Client: The target is human PRELI domain-containing protein 2 (PRELID2): MGVSVDVHQVYKYPFEQVVASFLRKYPNPMDKNVISVKIMEEKRDESTGVIYRKRIAICQNVVPEILRKSLSTLVILCWKKVSILKVPNIQLEEESWLNPRERNMAIRSHCLTWTQYASMKEESVFRESMENPNWTEFIQRGRISITGVGFLNCVLETFASTFLRQGAQKGIRIMEMLLKEQCGAPLAE

The starting nanobody, numbered sequentially along its chain, is: EVQLVESGGGLVQPGGSLRLSCAASGFTFSSWNMYWVRQAPGKGLEWVSEIMYGGSSTKYPDSVKGRFTISRDNAKNTLYLQMNSLRPEDTAVYYCARETSDYWFAMYRGKEPTWTERGQGTLVTVSS

The predicted pose of the binder on its target:
């Protein structure tokens, strides 16, 4: 089923602060790859208080740049031969469920671009930590499956897993910076 | 990749005890919340214990509370389940599982979790 990258992080800030910082992340000056975001649907379940939101994001396509900077000859050949990887922008669909009463939030996204050749999906969950109610647990899974380039599928999937891991690390650093700016020093154990 | 290998199953008489182990590799075990789930013959997967990444917070359903104890040794990358006062209805294949986002999305959609990151399981049979 392609490659998967999994992350677990604990933010030492309460759930409401972490969610507020996450929601300011788009658009965010520190993430220059996001061009625009449009809310397509928003619903609130009055019985549970859960807020559902669907958004479409247009992002700058950084795949050609990442592939070009690779030192692997095989990855560079993939980039030069697969013209659909060179589109200037990509579209992502994001769905989110925020439960303020139970203090959890689930977000999933998938790429609407390249669907005939690749599946790119991301799932994230924030929840109040059972270890400390002033902390928030974050788990994230990115999945990429490539089916349309023959024997090079595995090479591209391996490179994609490195890209997903680096993107997850960048996302965590942005979140920690936003939390520090908004809320001050992390809360101790 | 993520690998989970359960062991310690076997045949035991009602009222007996058994300790299951799960060897984990391919991920930073000490950072992740872990579960034991079981599948009785002809039935779906049932959650039977949960332990947080640090090991101090645990949770059990009423069906096993007071009889089962989950623990972890983060230095050895090993998850344990101590099962006491076993009953015939505890007969099942027991799986070690890592927390994934699948559980949360199943809950929001009103569907059963699939526990996609679990091992091959170890059989526990409780009978005379």
């Amino acid at each position: 089923m392609g490659v998967s990258v999994d992350v677990h992080q604990v933010y030492k800030y309460p759930f409401e602060q972490v969610v507020a910082s996450f929601l300011r992340k788009y658009p965010n000056p520190m993430d220059k790859n996001v061009i625009s975001v449009k809310i397509m649907e928003e619903k609130r379940d009055e019985s549970t208080g859960v807020i559902y939101r669907k958004r479409i994001a247009i992002c700058q396509n950084v795949v050609p740049e990442i592939l070009r900077k690779s030192l692997s000859t095989l990855v560079i050949l993939c980039w030069k031969k697969v013209s659909i990887l060179k589109v200037p922008n990509i579209q992502l669909e994001e769905e989110s469920w925020l439960n303020p009463r139970e203090r959890n939030m689930a977000i999933r996204s998938h790429c609407l671009t390249w669907t005939q050749y690749a599946s790119m999906k991301e799932e994230s969950v924030f929840r109040e930590s059972m270890e400390n109610p002033n902390w928030t647990e974050f788990i994230q899974r990115g999945r990429i499956s490539i089916t349309g380039v023959g024997f090079l599928n595995c090479v591209l999937e391996t490179f994609a897993s490195t890209f997903l891991r680096q993107g997850a690390q960048k996302g965590i650093r942005i979140m920690e910076m936003l939390l520090k700016e908004q809320c001050g020093a992390p809360l101790a154990e | 990749e993520v690998q989970l290998v359960e062991s310690g199953g076997g045949l035991v008489q009602p009222g007996g005890s058994l300790r299951l182990s799960c060897a984990a590799s391919g991920f930073t075990f000490s950072s992740w919340n872990m579960y034991w789930v079981r599948q009785a013959p002809g039935k779906g997967l049932e959650w039977v214990s949960e332990i947080m990444y640090g090991g101090s917070s645990t949770k059990y359903p009423d069906s096993v509370k007071g009889r089962f104890t989950i623990s972890r040794d983060n230095a050895k990358n090993t998850l344990y389940l101590q099962m006491n006062s076993l009953r015939p209805e505890d007969t099942a294949v027991y799986y070690c599982a890592r927390e994934t986002s699948d559980y949360w999305f199943a809950m929001y959609r009103g569907k059963e979790p699939t526990w996609t990151e679990r091992g091959q399981g170890t059989l526990v049979t409780v009978s005379s």

Consultant: All structures and binding outcomes here are computed predictions rather than measurements.

Client: Could p.Gly54Ser + p.Phe105Leu boost the starting binder's affinity?

Consultant: Yes, it is predicted to boost binding, and this mutant becomes the reference. In the binder's CDR2, Gly54 only grazes target Glu131, whereas Ser54 hydrogen-bonds to it, taking over from binder Ser56. In CDR3, Leu105 keeps most of the phenylalanine's packing, against target Trp97, Ala106, Arg108 and Glu123. Either mutation could account for the gain.

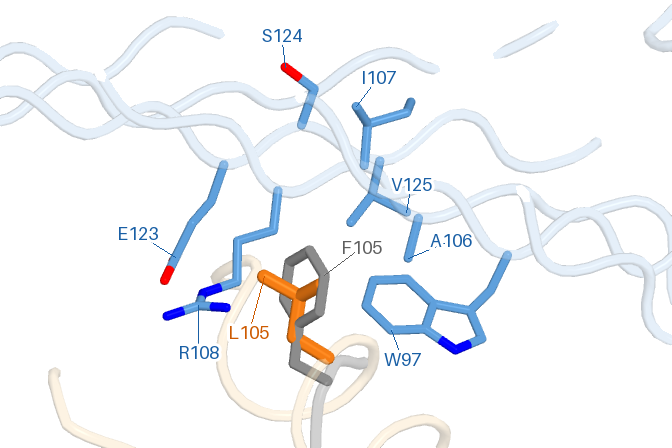
The p.Phe105Leu site, with the old side chain gray, the new one orange, and target residues including Trp97, Ala106 and Arg108 blue. In every panel, a dashed line is a polar contact in that particular model; some don't hold up in repeat predictions, and the text doesn't count them.

Client: Is p.Ser101His predicted to improve on the reference?

Consultant: No, it is a large step backward. Binder Ser101, in CDR3, rests against target Glu123 and hydrogen-bonds to it. With histidine, no reliable binding arrangement emerges, perhaps because the ring needs more room than this site offers.

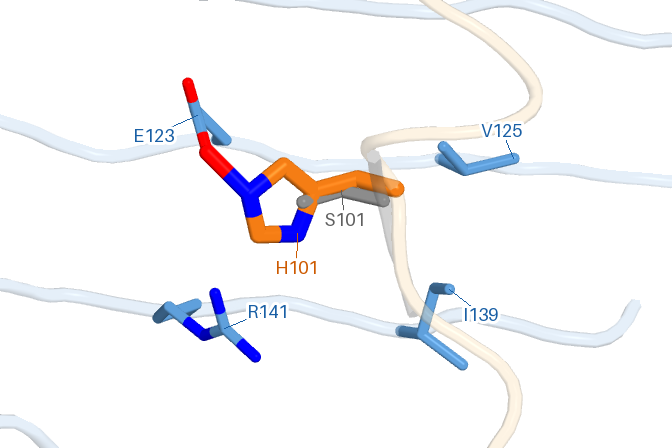
The p.Ser101His site, with target Glu123, Val125, Ile139 and Arg141.

Client: Does p.Leu105His + p.Thr116Gln make the binder less effective?

Consultant: Yes, it is predicted to be less effective. Of the leucine's target partners, His105 retains only Trp97, and the binder shifts position. Later in CDR3, Gln116 loses threonine's faint contact with target Arg141. A polar ring may suit the patch around target Ala106 poorly, though the two mutations are not separated.

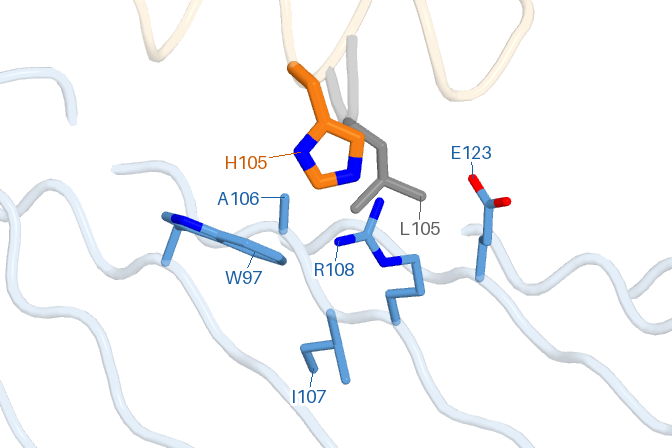
The p.Leu105His site, with target Trp97, Ala106, Ile107, Arg108 and Glu123.

Client: Is p.Ser101Leu + p.Thr116Asn a stronger or weaker binder than the reference?

Consultant: Far weaker, by prediction, with no dependable model of the complex. Leucine cannot make serine's hydrogen bond to target Glu123, while binder Thr116 has little contact to lose. Given the histidine result, crowding at binder position 101 is the likelier cause.

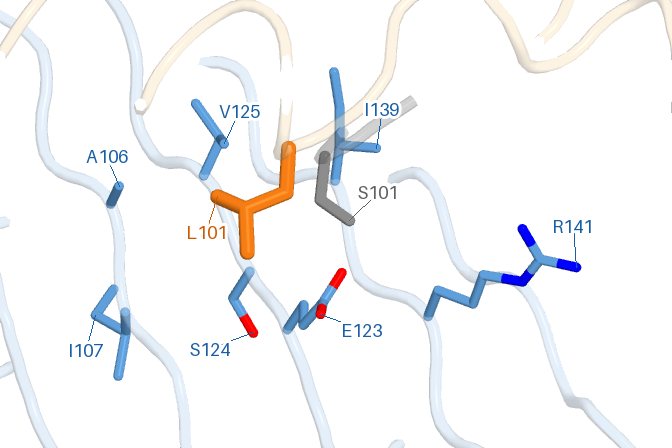
The p.Ser101Leu site, with target residues including Glu123, Val125 and Ile139.

Client: Could p.Arg109Glu + p.Thr116Asp strengthen binding?

Consultant: Yes, a slight gain is predicted, making this the new reference. Binder Arg109, in CDR3, packs against target Trp97 and Arg108 but sets positive charge beside positive charge. Glu109 forms a salt bridge with that arginine instead, and Asp116 forms another with target Arg141. Both acids complement the target's local charge, which plausibly explains their joint benefit.

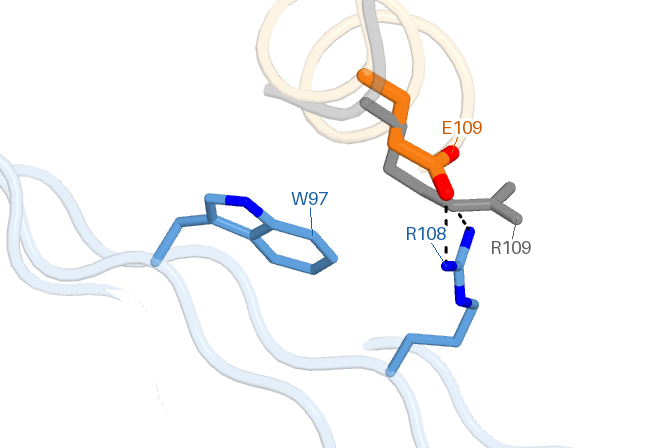
The p.Arg109Glu site, with target Trp97 and Arg108.

Client: Would p.Ser101Asn + p.Tyr108Leu be an improvement on the reference?

Consultant: No, the prediction is a major setback, without a trustworthy bound structure. In the reference, CDR3's Tyr108 lies against target Val50, Trp97 and Ala106 and hydrogen-bonds to target Asn104. Leucine lacks both its ring and its hydroxyl. Asparagine also enlarges the sensitive binder position 101, so either change could be responsible.

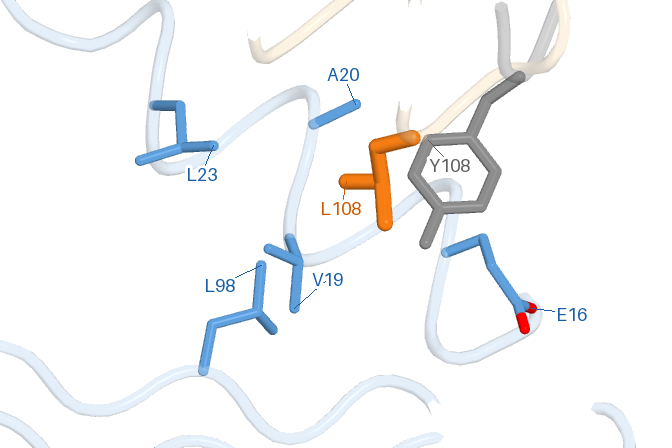
The p.Tyr108Leu site, with the old binder overlaid on the new pose and target Glu16, Val19, Ala20, Leu23 and Leu98 drawn.

Client: Does p.Ser57Val + p.Trp104Tyr render the binder less effective?

Consultant: No, it is modelled as about equally effective, so the reference stays. In CDR2, Val57 keeps serine's contact with target Met130 and also reaches Glu131. In CDR3, Tyr104 covers target Asn104, Val125 and Arg127 as tryptophan does, adding a hydrogen bond to Arg127. Either aromatic seems acceptable, and the extra contacts bring no clear net benefit.

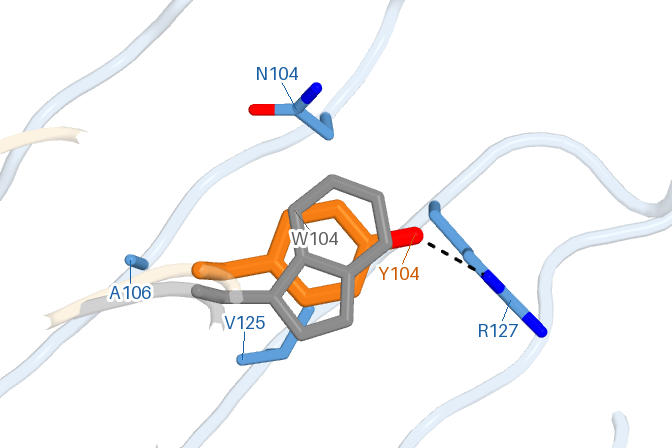
The p.Trp104Tyr site, with target Asn104, Ala106, Val125 and Arg127.

Client: Is the p.Thr100Val mutant stronger or weaker than the reference?

Consultant: Weaker, according to the prediction. Both side chains pack against target Arg141 from CDR3, but valine swaps a hydroxyl for a methyl. Binder Asp116 loses its salt bridge to that arginine, and like charges draw close: binder Arg98 to target Arg141, and binder Asp102 to target Glu123. A polar residue here may help organize this charged neighborhood.

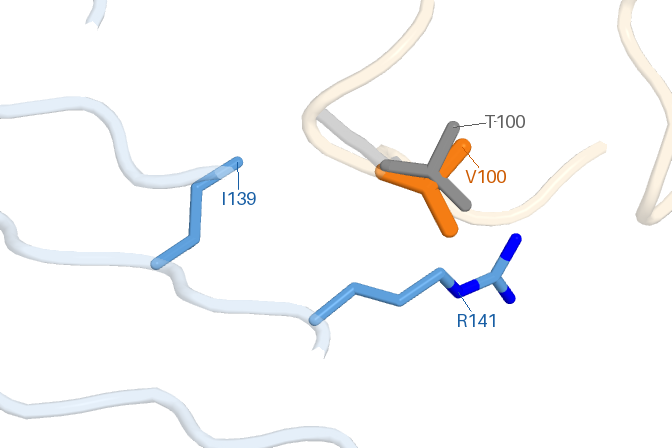
The p.Thr100Val site, with target Ile139 and Arg141.

Client: Could p.Ser101Pro + p.Asp102Glu raise affinity for the target?

Consultant: Yes, a large rise is predicted, and this becomes the reference. Pro101 gives up serine's hydrogen bond but nestles against target Glu123, Ser124, Ile139, Gln140 and Arg141, while binder Trp32 gains contact with Ile139. Proline's compact ring may fit where histidine and leucine cannot, and may stiffen the loop. Glu102, like the aspartate, only skims the target, but its contribution cannot be excluded.

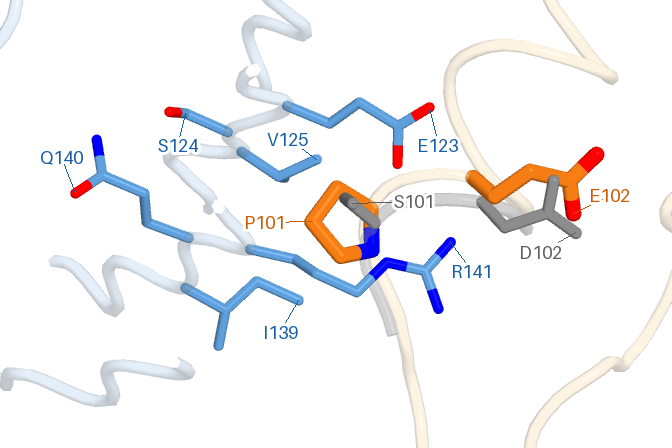
The p.Ser101Pro + p.Asp102Glu sites, with target Glu123, Ser124, Val125, Ile139, Gln140 and Arg141.

Client: Is p.Ser31Asn + p.Ser54Tyr expected to improve on that reference?

Consultant: No, it is a step backward. In CDR1, Asn31 preserves serine's backbone hydrogen bond to target His8. Tyr54 leans on target Glu131 and bonds to its backbone, but binder Tyr53 loses its packing with target Glu137, binder Ser57 with target Met130, and binder Glu50 loses its salt bridge to target Arg127. The bulky ring may unsettle its CDR2 neighbors, although Asn31 could contribute.

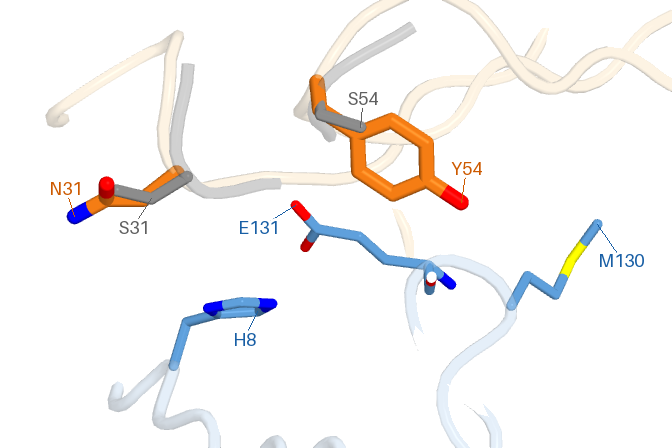
The p.Ser31Asn + p.Ser54Tyr sites, with target His8, Met130 and Glu131.

Client: Does p.Glu102Asp + p.Glu117His leave the binder less effective?

Consultant: Yes, far less effective in the prediction, which finds no convincing placement on the target. Histidine removes the CDR3 acid that pairs with target Arg141, a bridge that may outweigh Glu117's unfavorable closeness to target Asp6. Shortening binder Glu102 could also matter now that it follows a proline.

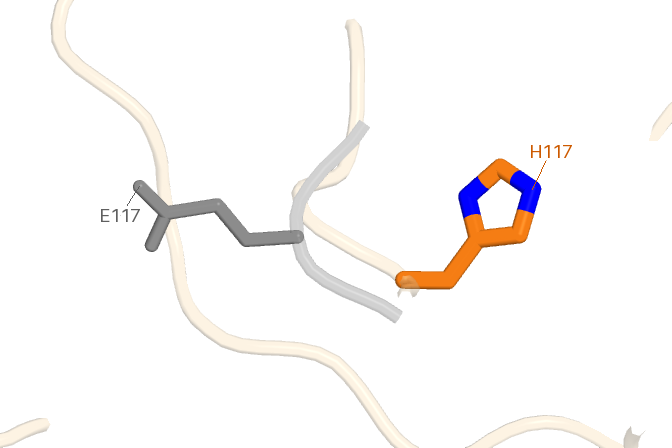
The p.Glu117His site, with the old binder overlaid on the new pose and no target residue near enough to draw.

Client: Does p.Ser57Arg + p.Tyr108Glu bind more strongly or more weakly than the reference?

Consultant: Much more weakly, as modelled. Arg57 keeps contact with target Met130 and adds a hydrogen bond to its backbone. Glu108, however, touches only target Trp97, losing tyrosine's packing with Val50, Asn99 and Ala106 and its hydrogen bonds to Asn99 and Asn104. That loss is the more plausible cause, though it is not isolated.

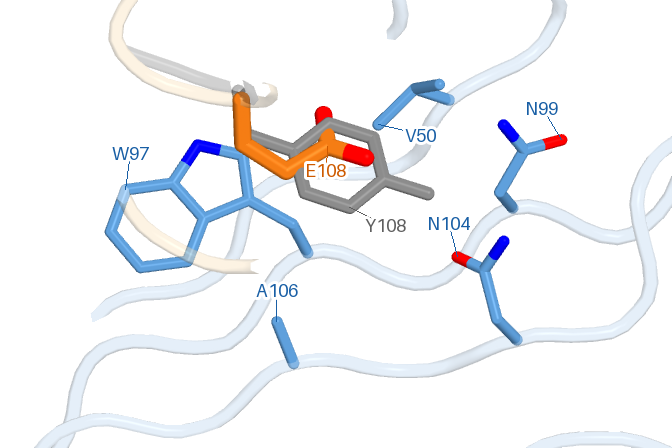
The p.Tyr108Glu site, with target Val50, Trp97, Asn99, Asn104 and Ala106.

Client: Could p.Thr100Lys + p.Glu102Asp boost binding?

Consultant: No, predicted binding falls sharply, and the bound arrangement is too uncertain to interpret. Binder Thr100 sits against target Arg141, so a long, positive lysine could be repelled. Yet both mutants that put Asp102 beside Pro101 fare badly, so lysine cannot take all the blame with certainty.

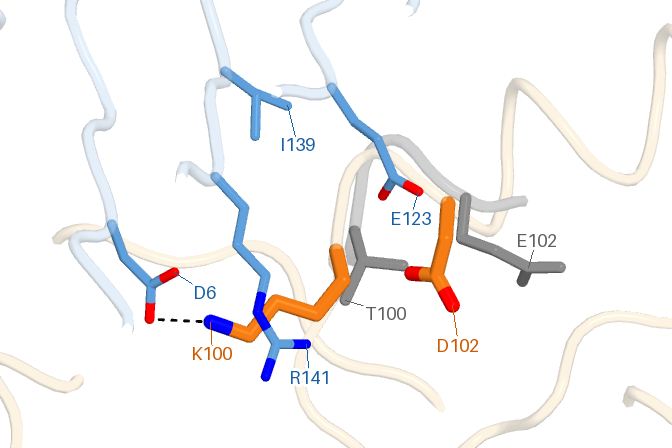
The p.Thr100Lys + p.Glu102Asp sites, with target Asp6, Glu123, Ile139 and Arg141.

Client: Is p.Thr100Asp + p.Trp104Tyr predicted to be an improvement?

Consultant: No, it is roughly equal, and the reference is kept. Asp100 retains threonine's packing with target Arg141 and adds a salt bridge, but it lies near acidic target Glu123, and binder Asp116 loses its own bridge to Arg141. These effects may cancel. Tyr104 again contacts target Asn104 and Val125 and hydrogen-bonds to Arg127.

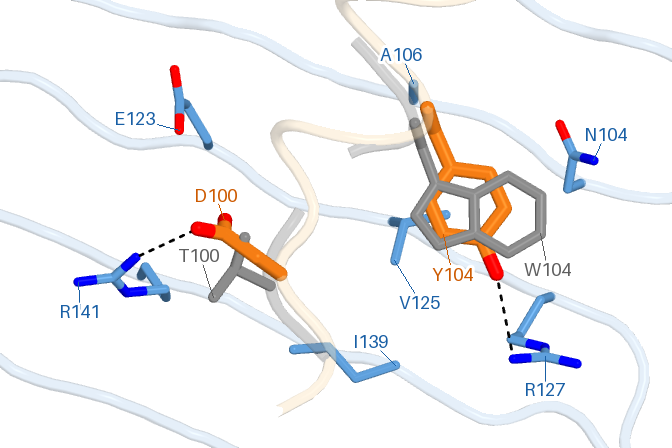
The p.Thr100Asp + p.Trp104Tyr sites, with target residues including Asn104, Glu123, Arg127 and Arg141.

Client: Which design ranks highest overall?

Consultant: The one carrying p.Gly54Ser + p.Ser101Pro + p.Asp102Glu + p.Phe105Leu + p.Arg109Glu + p.Thr116Asp. It is predicted to bind far better than the start, with a confidently modelled interface.

Its sequence is: EVQLVESGGGLVQPGGSLRLSCAASGFTFSSWNMYWVRQAPGKGLEWVSEIMYSGSSTKYPDSVKGRFTISRDNAKNTLYLQMNSLRPEDTAVYYCARETPEYWLAMYEGKEPTWDERGQGTLVTVSS

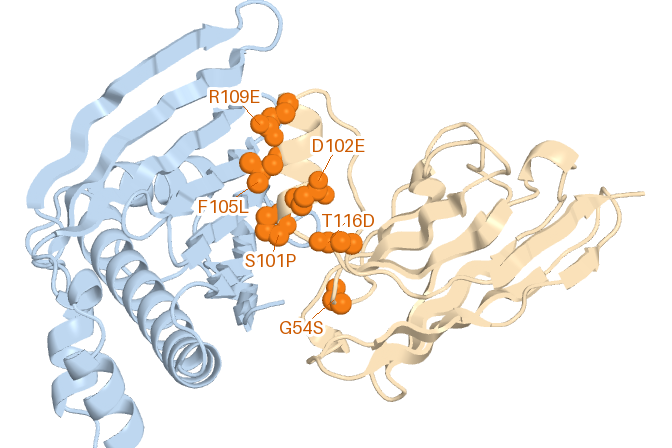
The whole final complex, with the target pale blue, the binder pale orange and side chains that differ from the start as orange spheres.

Client: What does this target want from a binder?

Consultant: The predictions favor a CDR3 fitted closely to the target's strands. On the binder, that means compact proline at 101, accompanied by Glu102, tryptophan or tyrosine at 104, hydrophobic leucine at 105, and tyrosine at 108 for both packing and hydrogen bonds. They also favor binder acids at 109, facing target Arg108, and at 116 and 117, facing target Arg141, with Asp116 also reaching target Arg143. Threonine or aspartate suits binder position 100.

Outside CDR3, the favored design keeps binder Trp32 and Tyr53 against target His8, and a small hydrogen-bonding residue at 54 beside target Glu131.

The clearest things to avoid in the binder are histidine at 101 and valine at 100. Paired mutations also argue, less directly, against leucine or asparagine at 101, lysine at 100, aspartate at 102 after proline, histidine at 105 or 117, bulk at 54, and giving up the tyrosine at 108.